# A nanobody against TonB from Hymenobacter

The starting design was a nanobody that lay along the strands of its target, the energy transducer TonB from Hymenobacter, holding on mainly through its CDR2 and CDR3 loops. The structures described here were generated by models, and the effects on binding were predicted by scoring them rather than measured.

Target sequence: MPVLQGGIVALRCLLYQNNQLGQPESGYPTGIVFVGFIIDTTGLVRDARILRGLHPALNTEALRLANLLNGRFMPARNNNRPVAVSFTLPVHFPALAPAGRKQQKRCASSFTANTR

Starting nanobody: QVQLVESGGGPVEAGGSLRLSCAASGRTFDDYAIAWFRQAPGKEREFLSVLRWRFGPTSIADSVKGRFTMSRDPAKITVYLQMNGLKPEDTAVYYCAAIEPPFGFVNLSPSGYDDWGQGTQVTVSS

Folding the sequences together gives this model.
């Protein structure tokens, strides 16, 4: 499996903190946009596209969020050799807050210095 | 376990088209990924395309992008590979393979798949 720098917690933080249309007052439909992409043998994100959309503006935001993951993966390995994988990313609208105050505080600390 | 049967191969002239089928049986497919690979003589199996049953086609290899299209028929529990503009270099045995991917990650190498069909030969003449 590919390794995201900071694990699943970092993924959730990145999506929550950077979702520009993730607030309940946005006036857009609610639900999940599914974005498909490849994590290549060097760990780069390639070929991001909408697999299941919700609304054009939300789809555009979901693609932007997926591309923010570029450069944050170590490649998956098979027998210690890098391999490409396909991944399906769920992007929630409104954005899912990380559970608990400790996780929310860790998100702020982890991403304010390095978030793109 | 999923049982897979490829069909639709055969001889075809360069520039022609074929549609391959991969019929699946045994288990429900809700969380499965199904992929097409091919193996030319003397070469390793090459990834072509993958489909997530729940979402449809998700990825296609650059070498065949624009010429090959993957699709599915949920009623028949079958995936297809539409191959257009065939070239002699496309001559190979074509395989479908299936996996229930952990955490939504689908390996694009042959080692990532548990179940394989027996293959169907495609021969493109010039």
């Amino acid at each position: 499996m590919p390794v995201l720098q900071g694990g699943i917690v970092a993924l959730r933080c990145l999506l929550y903190q950077n979702n520009q249309l993730g607030q309940p007052e946005s006036g857009y439909p609610t639900g999940i946009v599914f974005v498909g992409f490849i994590i290549d043998t060097t760990g780069l994100v390639r070929d991001a596209r909408i697999l299941r959309g919700l609304h054009p503006a939300l789809n555009t935001e979901a693609l932007r969020l997926a591309n923010l993951l570029n450069g944050r993966f170590m490649p998956a390995r098979n027998n210690n050799r890098p391999v490409a994988v396909s991944f399906t990313l769920p992007v929630h609208f409104p954005a899912l807050a990380p559970a608990g105050r400790k996780q929310q505080k860790r998100c702020a600390s982890s991403f304010t210095a390095n978030t793109r | 376990q999923v049982q897979l049967v490829e069909s639709g191969g055969g001889p075809v002239e360069a520039g022609g088209s074929l549609r391959l089928s991969c019929a699946a049986s045994g288990r429900t497919f809700d969380d499965y990924a199904i992929a097409w690979f091919r193996q030319a003589p003397g070469k390793e199996r090459e990834f072509l395309s993958v489909l997530r049953w729940r979402f449809g086609p998700t990825s296609i290899a650059d070498s065949v992008k624009g010429r090959f299209t993957m699709s599915r028929d949920p009623a028949k529990i079958t995936v297809y590979l539409q191959m257009n503009g065939l070239k002699p270099e496309d001559t190979a045995v074509y395989y479908c393979a299936a996996i229930e991917p952990p955490f939504g990650f689908v390996n694009l190498s042959p080692s990532g798949y548990d179940d394989w069909g027996q293959g169907t030969q495609v021969t493109v003449s010039s």

Residues are numbered sequentially along each chain, not by an antibody scheme. In CDR2, Phe55 rested against the target's Phe34, Leu51, Arg52 and Thr88, while its neighbors hydrogen-bonded to target residues Arg49, Arg52 and Ser86. In CDR3, Val106 and Leu108 paired backbone to backbone with the target's Ser86 and Ala84. Phe103 and Phe105 covered the target's N-terminus, and Ser111 reached its Asn78. The framework's Lys65 added a salt bridge to the target's Asp47.

## CDR2 and the strand beside CDR3

The first mutant was F55M/T58L/G104N. Phe55 occupied the patch around the target's Phe34, Thr58 touched target residues Arg49 and Leu51, and Gly104 only grazed the target strand from Ser86 to Thr88. Predicted binding was stronger, and this became the best design so far.

Asn104 now lay against the target's Phe87 and Thr88 and hydrogen-bonded to the Thr88 backbone. Leu58 kept the threonine's contacts, whereas Met55 lost touch with Thr88 and the nanobody's Ser59 gave up its bond to Ser86. Extended strand pairing is a plausible source of the gain, although the three mutations were not separated.

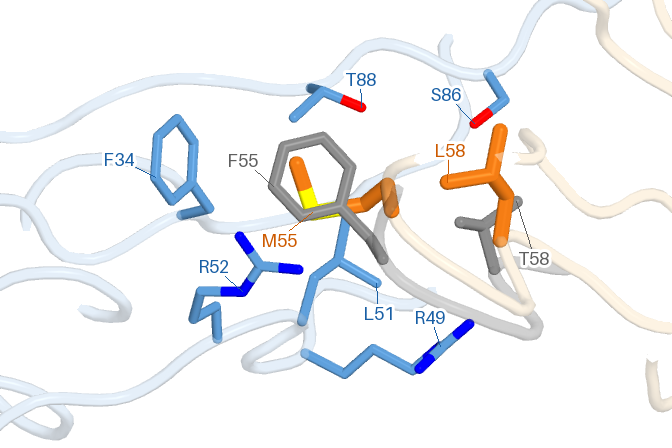
F55M and T58L near target residues Phe34, Arg49, Leu51 and Arg52, with old side chains gray, new ones orange and the target blue. Throughout, dashed lines are the polar contacts of just the one model drawn; some don't hold up in repeat predictions, and the text doesn't count them.

S59T/L108P changed a serine that brushed the target's Ile38 and Arg49, along with the leucine that nestled against its Ile38, Ala84 and Val85. The mutant scored far below the best design so far, and no reliable pose emerged. Proline lacks an amide hydrogen and restricts the backbone, so it may have disrupted the pairing with Ala84.

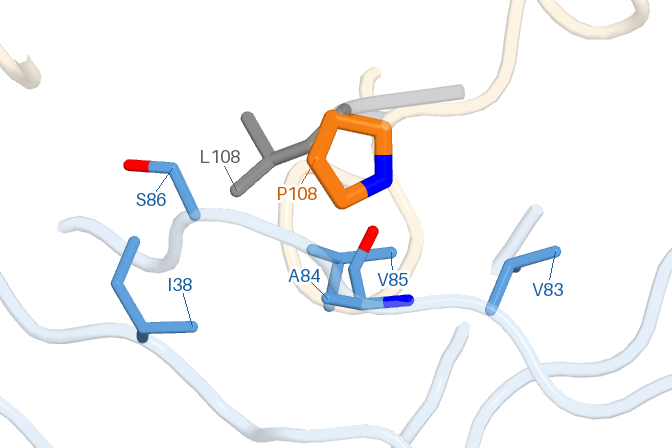
L108P overlaid on the earlier pose, beside target residues Ile38, Ala84 and Val85.

In R54G/N104G/V106L, the original residues all made backbone hydrogen bonds, to the target's Arg52, Thr88 and Ser86 respectively. Computed binding went down sharply, and the complex could not be modelled with confidence. Such bonds need no particular side chain, but glycines may have loosened the loops that presented them, and valine favors a strand more than leucine does.

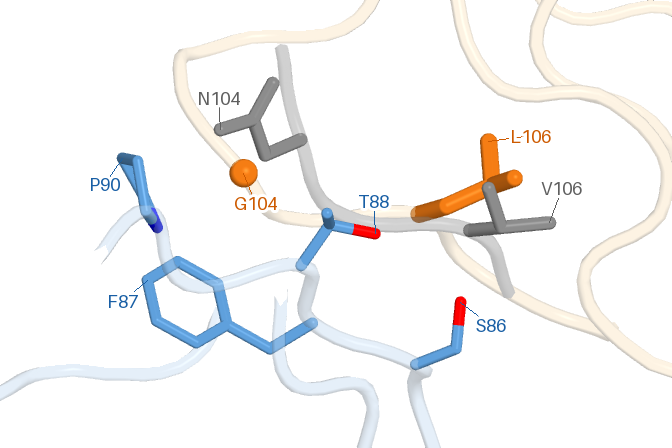
N104G and V106L beside target residues Ser86, Phe87, Thr88 and Pro90.

M55L/N107I/S111R replaced the methionine on the target's Phe34 patch, an asparagine skimming target residues Val83 to Val85, and the serine bonded to the target's Asn78. Predicted binding was much weaker. With no dependable pose the cause remained open, though an arginine at 111 might have been too long to reproduce serine's hydrogen bond.

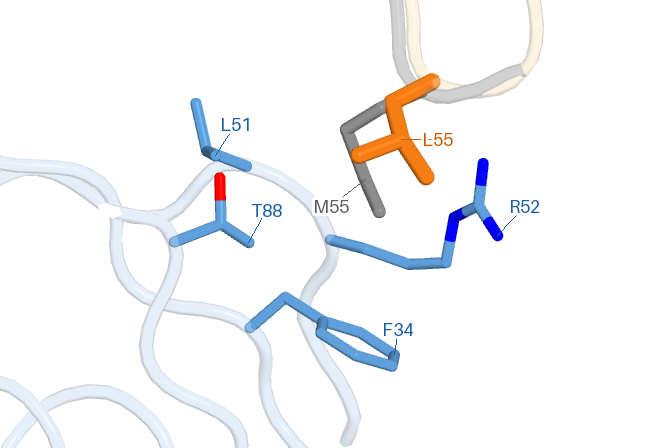
M55L overlaid on the earlier pose, among target residues Phe34, Leu51, Arg52 and Thr88.

## The surface around the target's Ala84

L108I exchanged the leucine lying on the target's Ile38, Ala84 and Val85 for its isomer. This mutant scored far below the best design so far and had no convincing placement. Isoleucine is similarly hydrophobic but branches at the β carbon, next to a backbone that had to pair with Ala84. The site therefore appeared to select for shape as well as hydrophobicity.

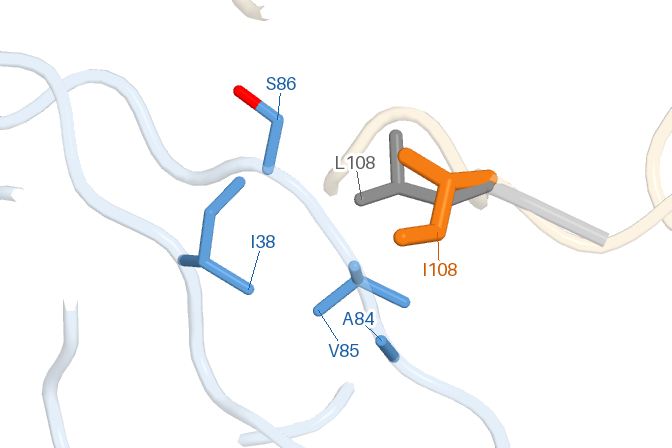
L108I overlaid on the earlier pose, next to target residues Ile38, Ala84, Val85 and Ser86.

P57L/N107S altered a proline whose backbone bonded to the target's Arg49 and the asparagine at the edge of target residues Val83 to Val85. Computed binding went up, and both mutations were carried forward. Leu57 preserved the bond to Arg49, and Ser107 made only faint contact with Ala84 and Val85. These nearly unchanged contacts did not explain the gain.

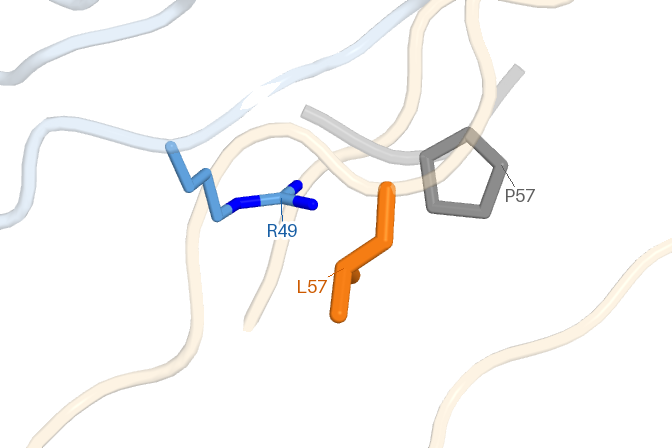
P57L beside the target's Arg49.

S107L then enlarged the serine that sat lightly against the target's Ala84 and Val85. Predicted binding became far weaker, and the pose was uncertain. Since asparagine and serine had both been accommodated, the position probably lacked room for a bulky hydrophobic group. A residue with little contact was evidently not free to vary.

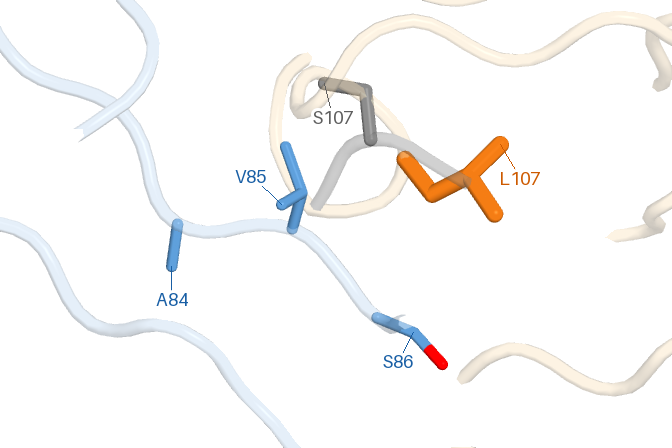
S107L overlaid on the earlier pose, near target residues Ala84, Val85 and Ser86.

L57F/L108P/S109L involved both loops. Leu57 bonded to the target's Arg49, Leu108 lay across its Ile38 and Ala84 to Ser86, and Ser109 leaned on its Val83. The combination scored well below the best design so far, without a trustworthy pose. Proline at 108 was again a suspect, but the other mutations could also have contributed.

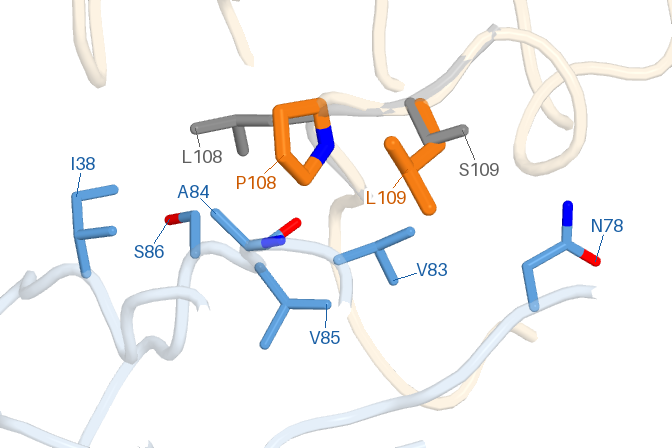
L108P and S109L overlaid on the earlier pose, with target residues Ile38, Asn78 and Val83 to Ser86.

The next mutant carried L108P alone, replacing the residue whose backbone paired with the target's Ala84. Computed binding dropped steeply, and again no pose was credible. Proline was thus sufficient for a large loss, probably because it could neither continue the strand nor fill the leucine's place. The mutations that had accompanied it earlier could not be judged from those results.

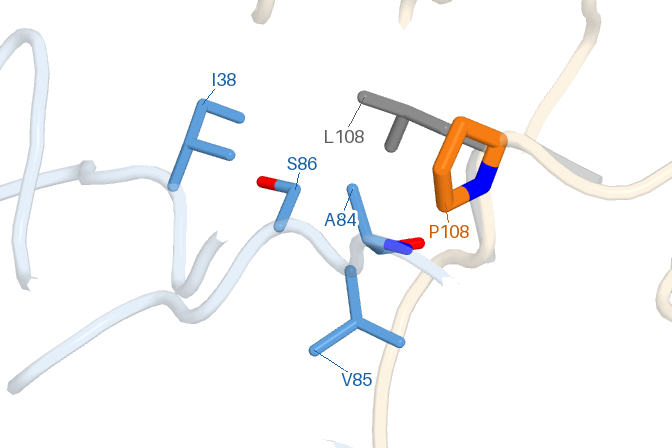
L108P overlaid on the earlier pose, against target residues Ile38, Ala84, Val85 and Ser86.

F103W/S107D/L108M changed the phenylalanine touching the target's Met1, the serine near its Ala84 and Val85, and the adjacent leucine on its Ile38. Predicted binding was much weaker, although a pose was obtained. Trp103 found no lasting contact, Asp107 hydrogen-bonded to the target's Asn78, and Met108 kept all of leucine's partners. Losing the Met1 contact or introducing a charge may have been costly, but the contacts hardly accounted for so large a fall.

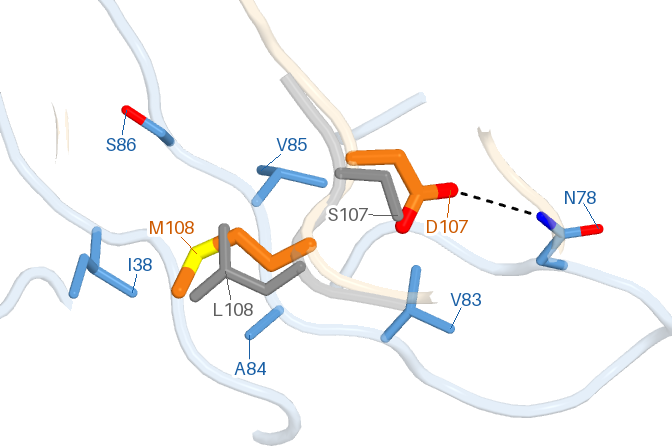
L108M and S107D with target residues Ile38, Asn78 and Val83 to Ser86.

## Backbone pairing and nearby packing

N104D/V106E placed acidic side chains at the positions paired with the target's Thr88 and Ser86. The mutant scored far below the best design so far and could not be positioned reliably. Carboxylates are costly to remove from water, and the strand around the target's Phe87 may have offered no compensation. Aspartate also lacks asparagine's side-chain hydrogen-bond donor.

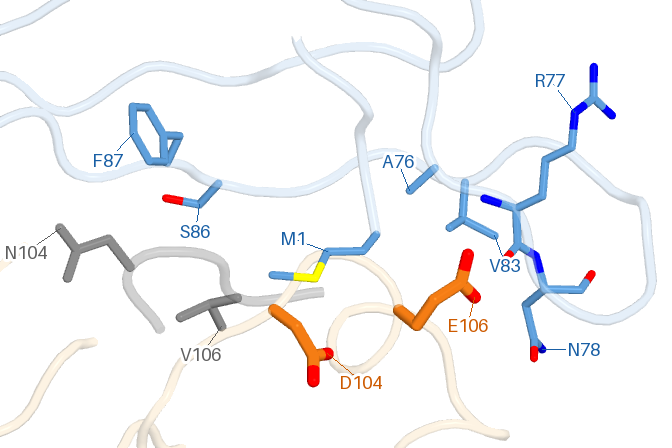
N104D and V106E overlaid on the earlier pose, near target residues including Met1, Asn78, Ser86 and Phe87.

L58S/S107D changed a leucine that by then rested on the target's Leu51 and Ser86, together with the serine bordering its Ala84 and Val85. Computed binding went far down, leaving no well-defined complex. Serine, smaller than either leucine or the original threonine, may have left Leu51 poorly covered. However, Asp107 had also appeared in an earlier low-scoring mutant and could equally have been responsible.

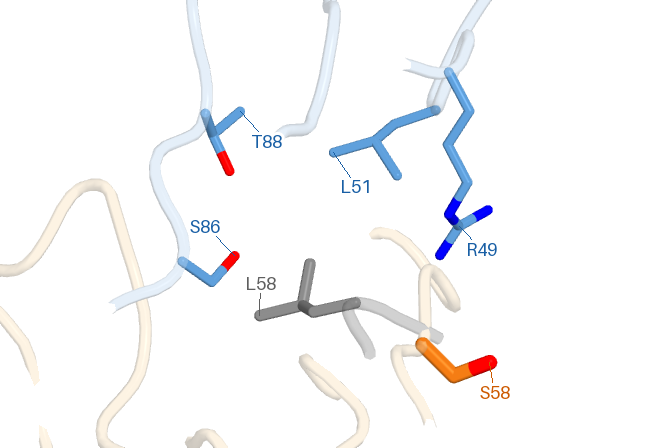
L58S overlaid on the earlier pose, near target residues Arg49, Leu51, Ser86 and Thr88.

L57M/S59T/L108Q replaced the leucine bonded to the target's Arg49, the serine just reaching its Ile38, and the leucine spanning its Ile38 and Val85. Predicted binding was far weaker, and the model settled on no clear pose. A polar amide at 108 would be expected to suit that hydrophobic surface poorly, though its effect was not isolated.

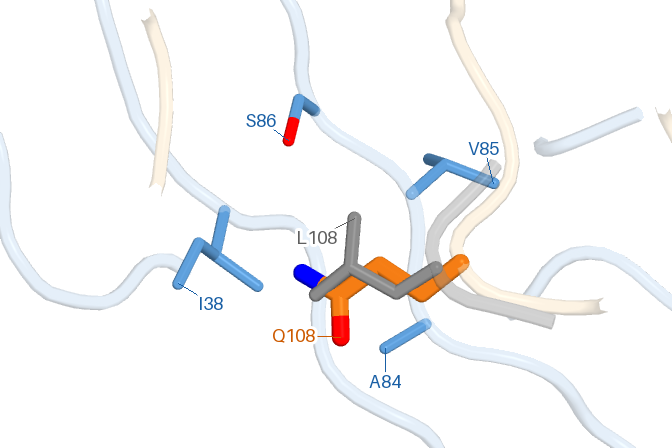
L108Q beside target residues Ile38, Ala84, Val85 and Ser86.

## From the target's N-terminus to its Phe34 patch

P102F substituted a CDR3 proline that had no persistent contact with the target. The mutant scored above the best design so far and took its place. Phe102 settled against the target's Met1, which Phe103 no longer touched. The nanobody's own Arg52 gained a hydrogen bond to the target's Thr88, while Phe105 lost contact with the target's Ile39. The gain belonged to this one mutation, and probably reflected better coverage of methionine by the new ring, a shift in the loop, or both.

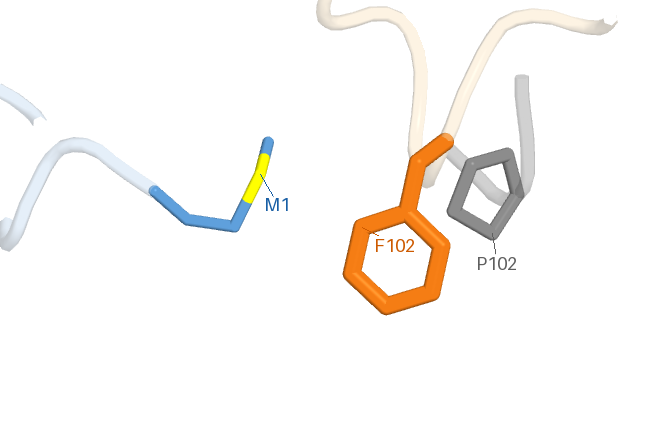
P102F next to the target's Met1.

N104G/L108F removed the side chain lying on the target's Phe87 and Thr88 and enlarged the one on its Ile38 and Val85. Computed binding went down markedly. Gly104 retained the backbone pairing with Thr88 but lost asparagine's packing and additional hydrogen bonding, while Phe108 touched the same residues as leucine.

Elsewhere, the nanobody's Glu44, Phe105 and Ser109 gained contacts with the target's Arg81, Ile39 and Asn78, respectively. These did not compensate, perhaps because the fit along the paired strand mattered more.

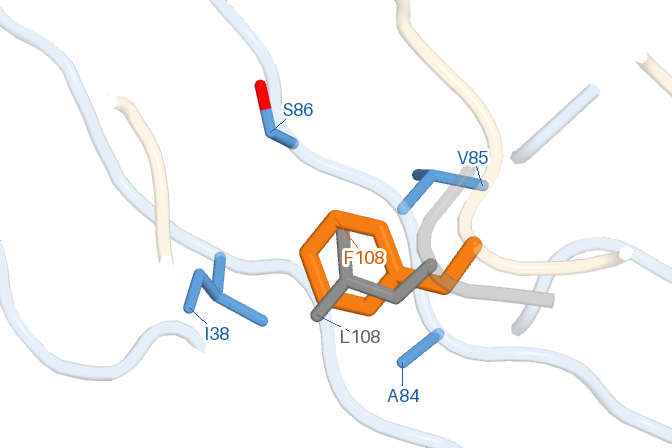
L108F against target residues Ile38, Ala84, Val85 and Ser86.

M55F/S109D changed the methionine, now touching only the target's Phe34 and Leu51, and the serine on its Val83. Predicted binding was stronger, and both mutations were kept. The restored Phe55 again reached the target's Arg52 and Thr88. Asp109 stayed on Val83 and formed a salt bridge with the target's Arg81. Broader packing, the charge pair or both presumably outweighed a new close approach between the nanobody's Arg54 and the like-charged target Arg52.

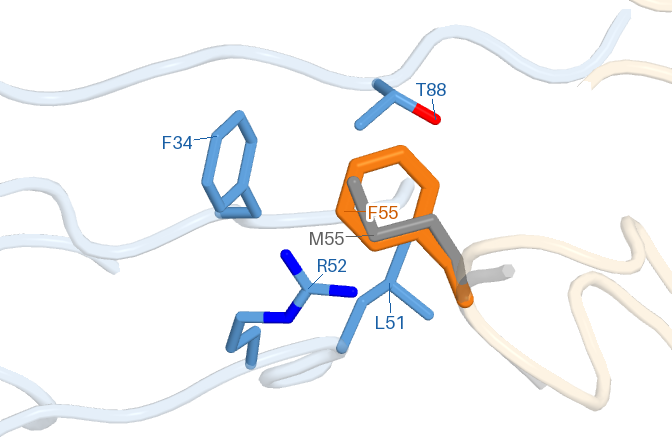
M55F among target residues Phe34, Leu51, Arg52 and Thr88.

F55N/V106G replaced the ring on the target's Phe34 patch and the valine paired with its Ser86. This mutant scored far below the best design so far, with no secure pose. Asparagine would cover the hydrophobic patch poorly, and glycine could make the strand too flexible. Either might explain the loss.

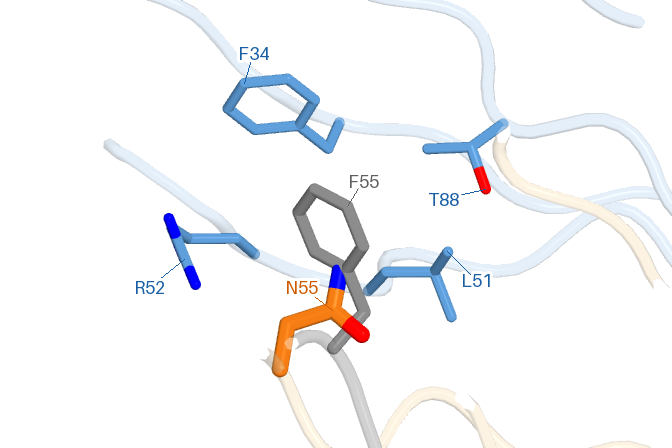
F55N overlaid on the earlier pose, among target residues Phe34, Leu51, Arg52 and Thr88.

## What the target favors

The best design overall was the one produced by M55F/S109D. It differed from the start by P57L/T58L/P102F/G104N/N107S/S109D, with position 55 back to phenylalanine. Its interface was modelled confidently, and its predicted binding was far stronger than that of the starting nanobody.

Final nanobody: QVQLVESGGGPVEAGGSLRLSCAASGRTFDDYAIAWFRQAPGKEREFLSVLRWRFGLLSIADSVKGRFTMSRDPAKITVYLQMNGLKPEDTAVYYCAAIEPFFNFVSLDPSGYDDWGQGTQVTVSS

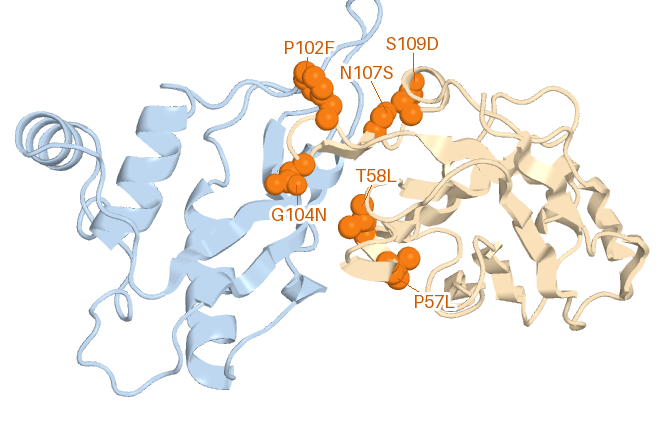
The final complex, with the target pale blue, the nanobody pale orange and side chains that differ from the start as orange spheres.

The predictions favored a CDR3 that paired with the target's Ala84, Ser86 and Thr88 through Leu108, Val106 and Asn104. Leucine at 108 was the clearest requirement, since isoleucine and proline each sufficed for a large loss and no mutant with another residue there scored well. Position 107 suited a small, neutral polar residue and did not tolerate leucine.

Around this strand, the models favored aromatic rings at 102 and 105 over the target's Met1, and Ser111 beside its Asn78. In CDR2 they favored hydrophobic side chains, Phe55 and Leu58, on the patch formed by the target's Phe34 and Leu51. An acid at 109 could pair with the target's Arg81, although its benefit was not tested alone.

The predictions argued most firmly against proline or β-branching at 108 and hydrophobic bulk at 107. With less certainty, because the evidence came from combined mutations, they also disfavored acids or glycines in the paired strand and small polar residues at 55 and 58.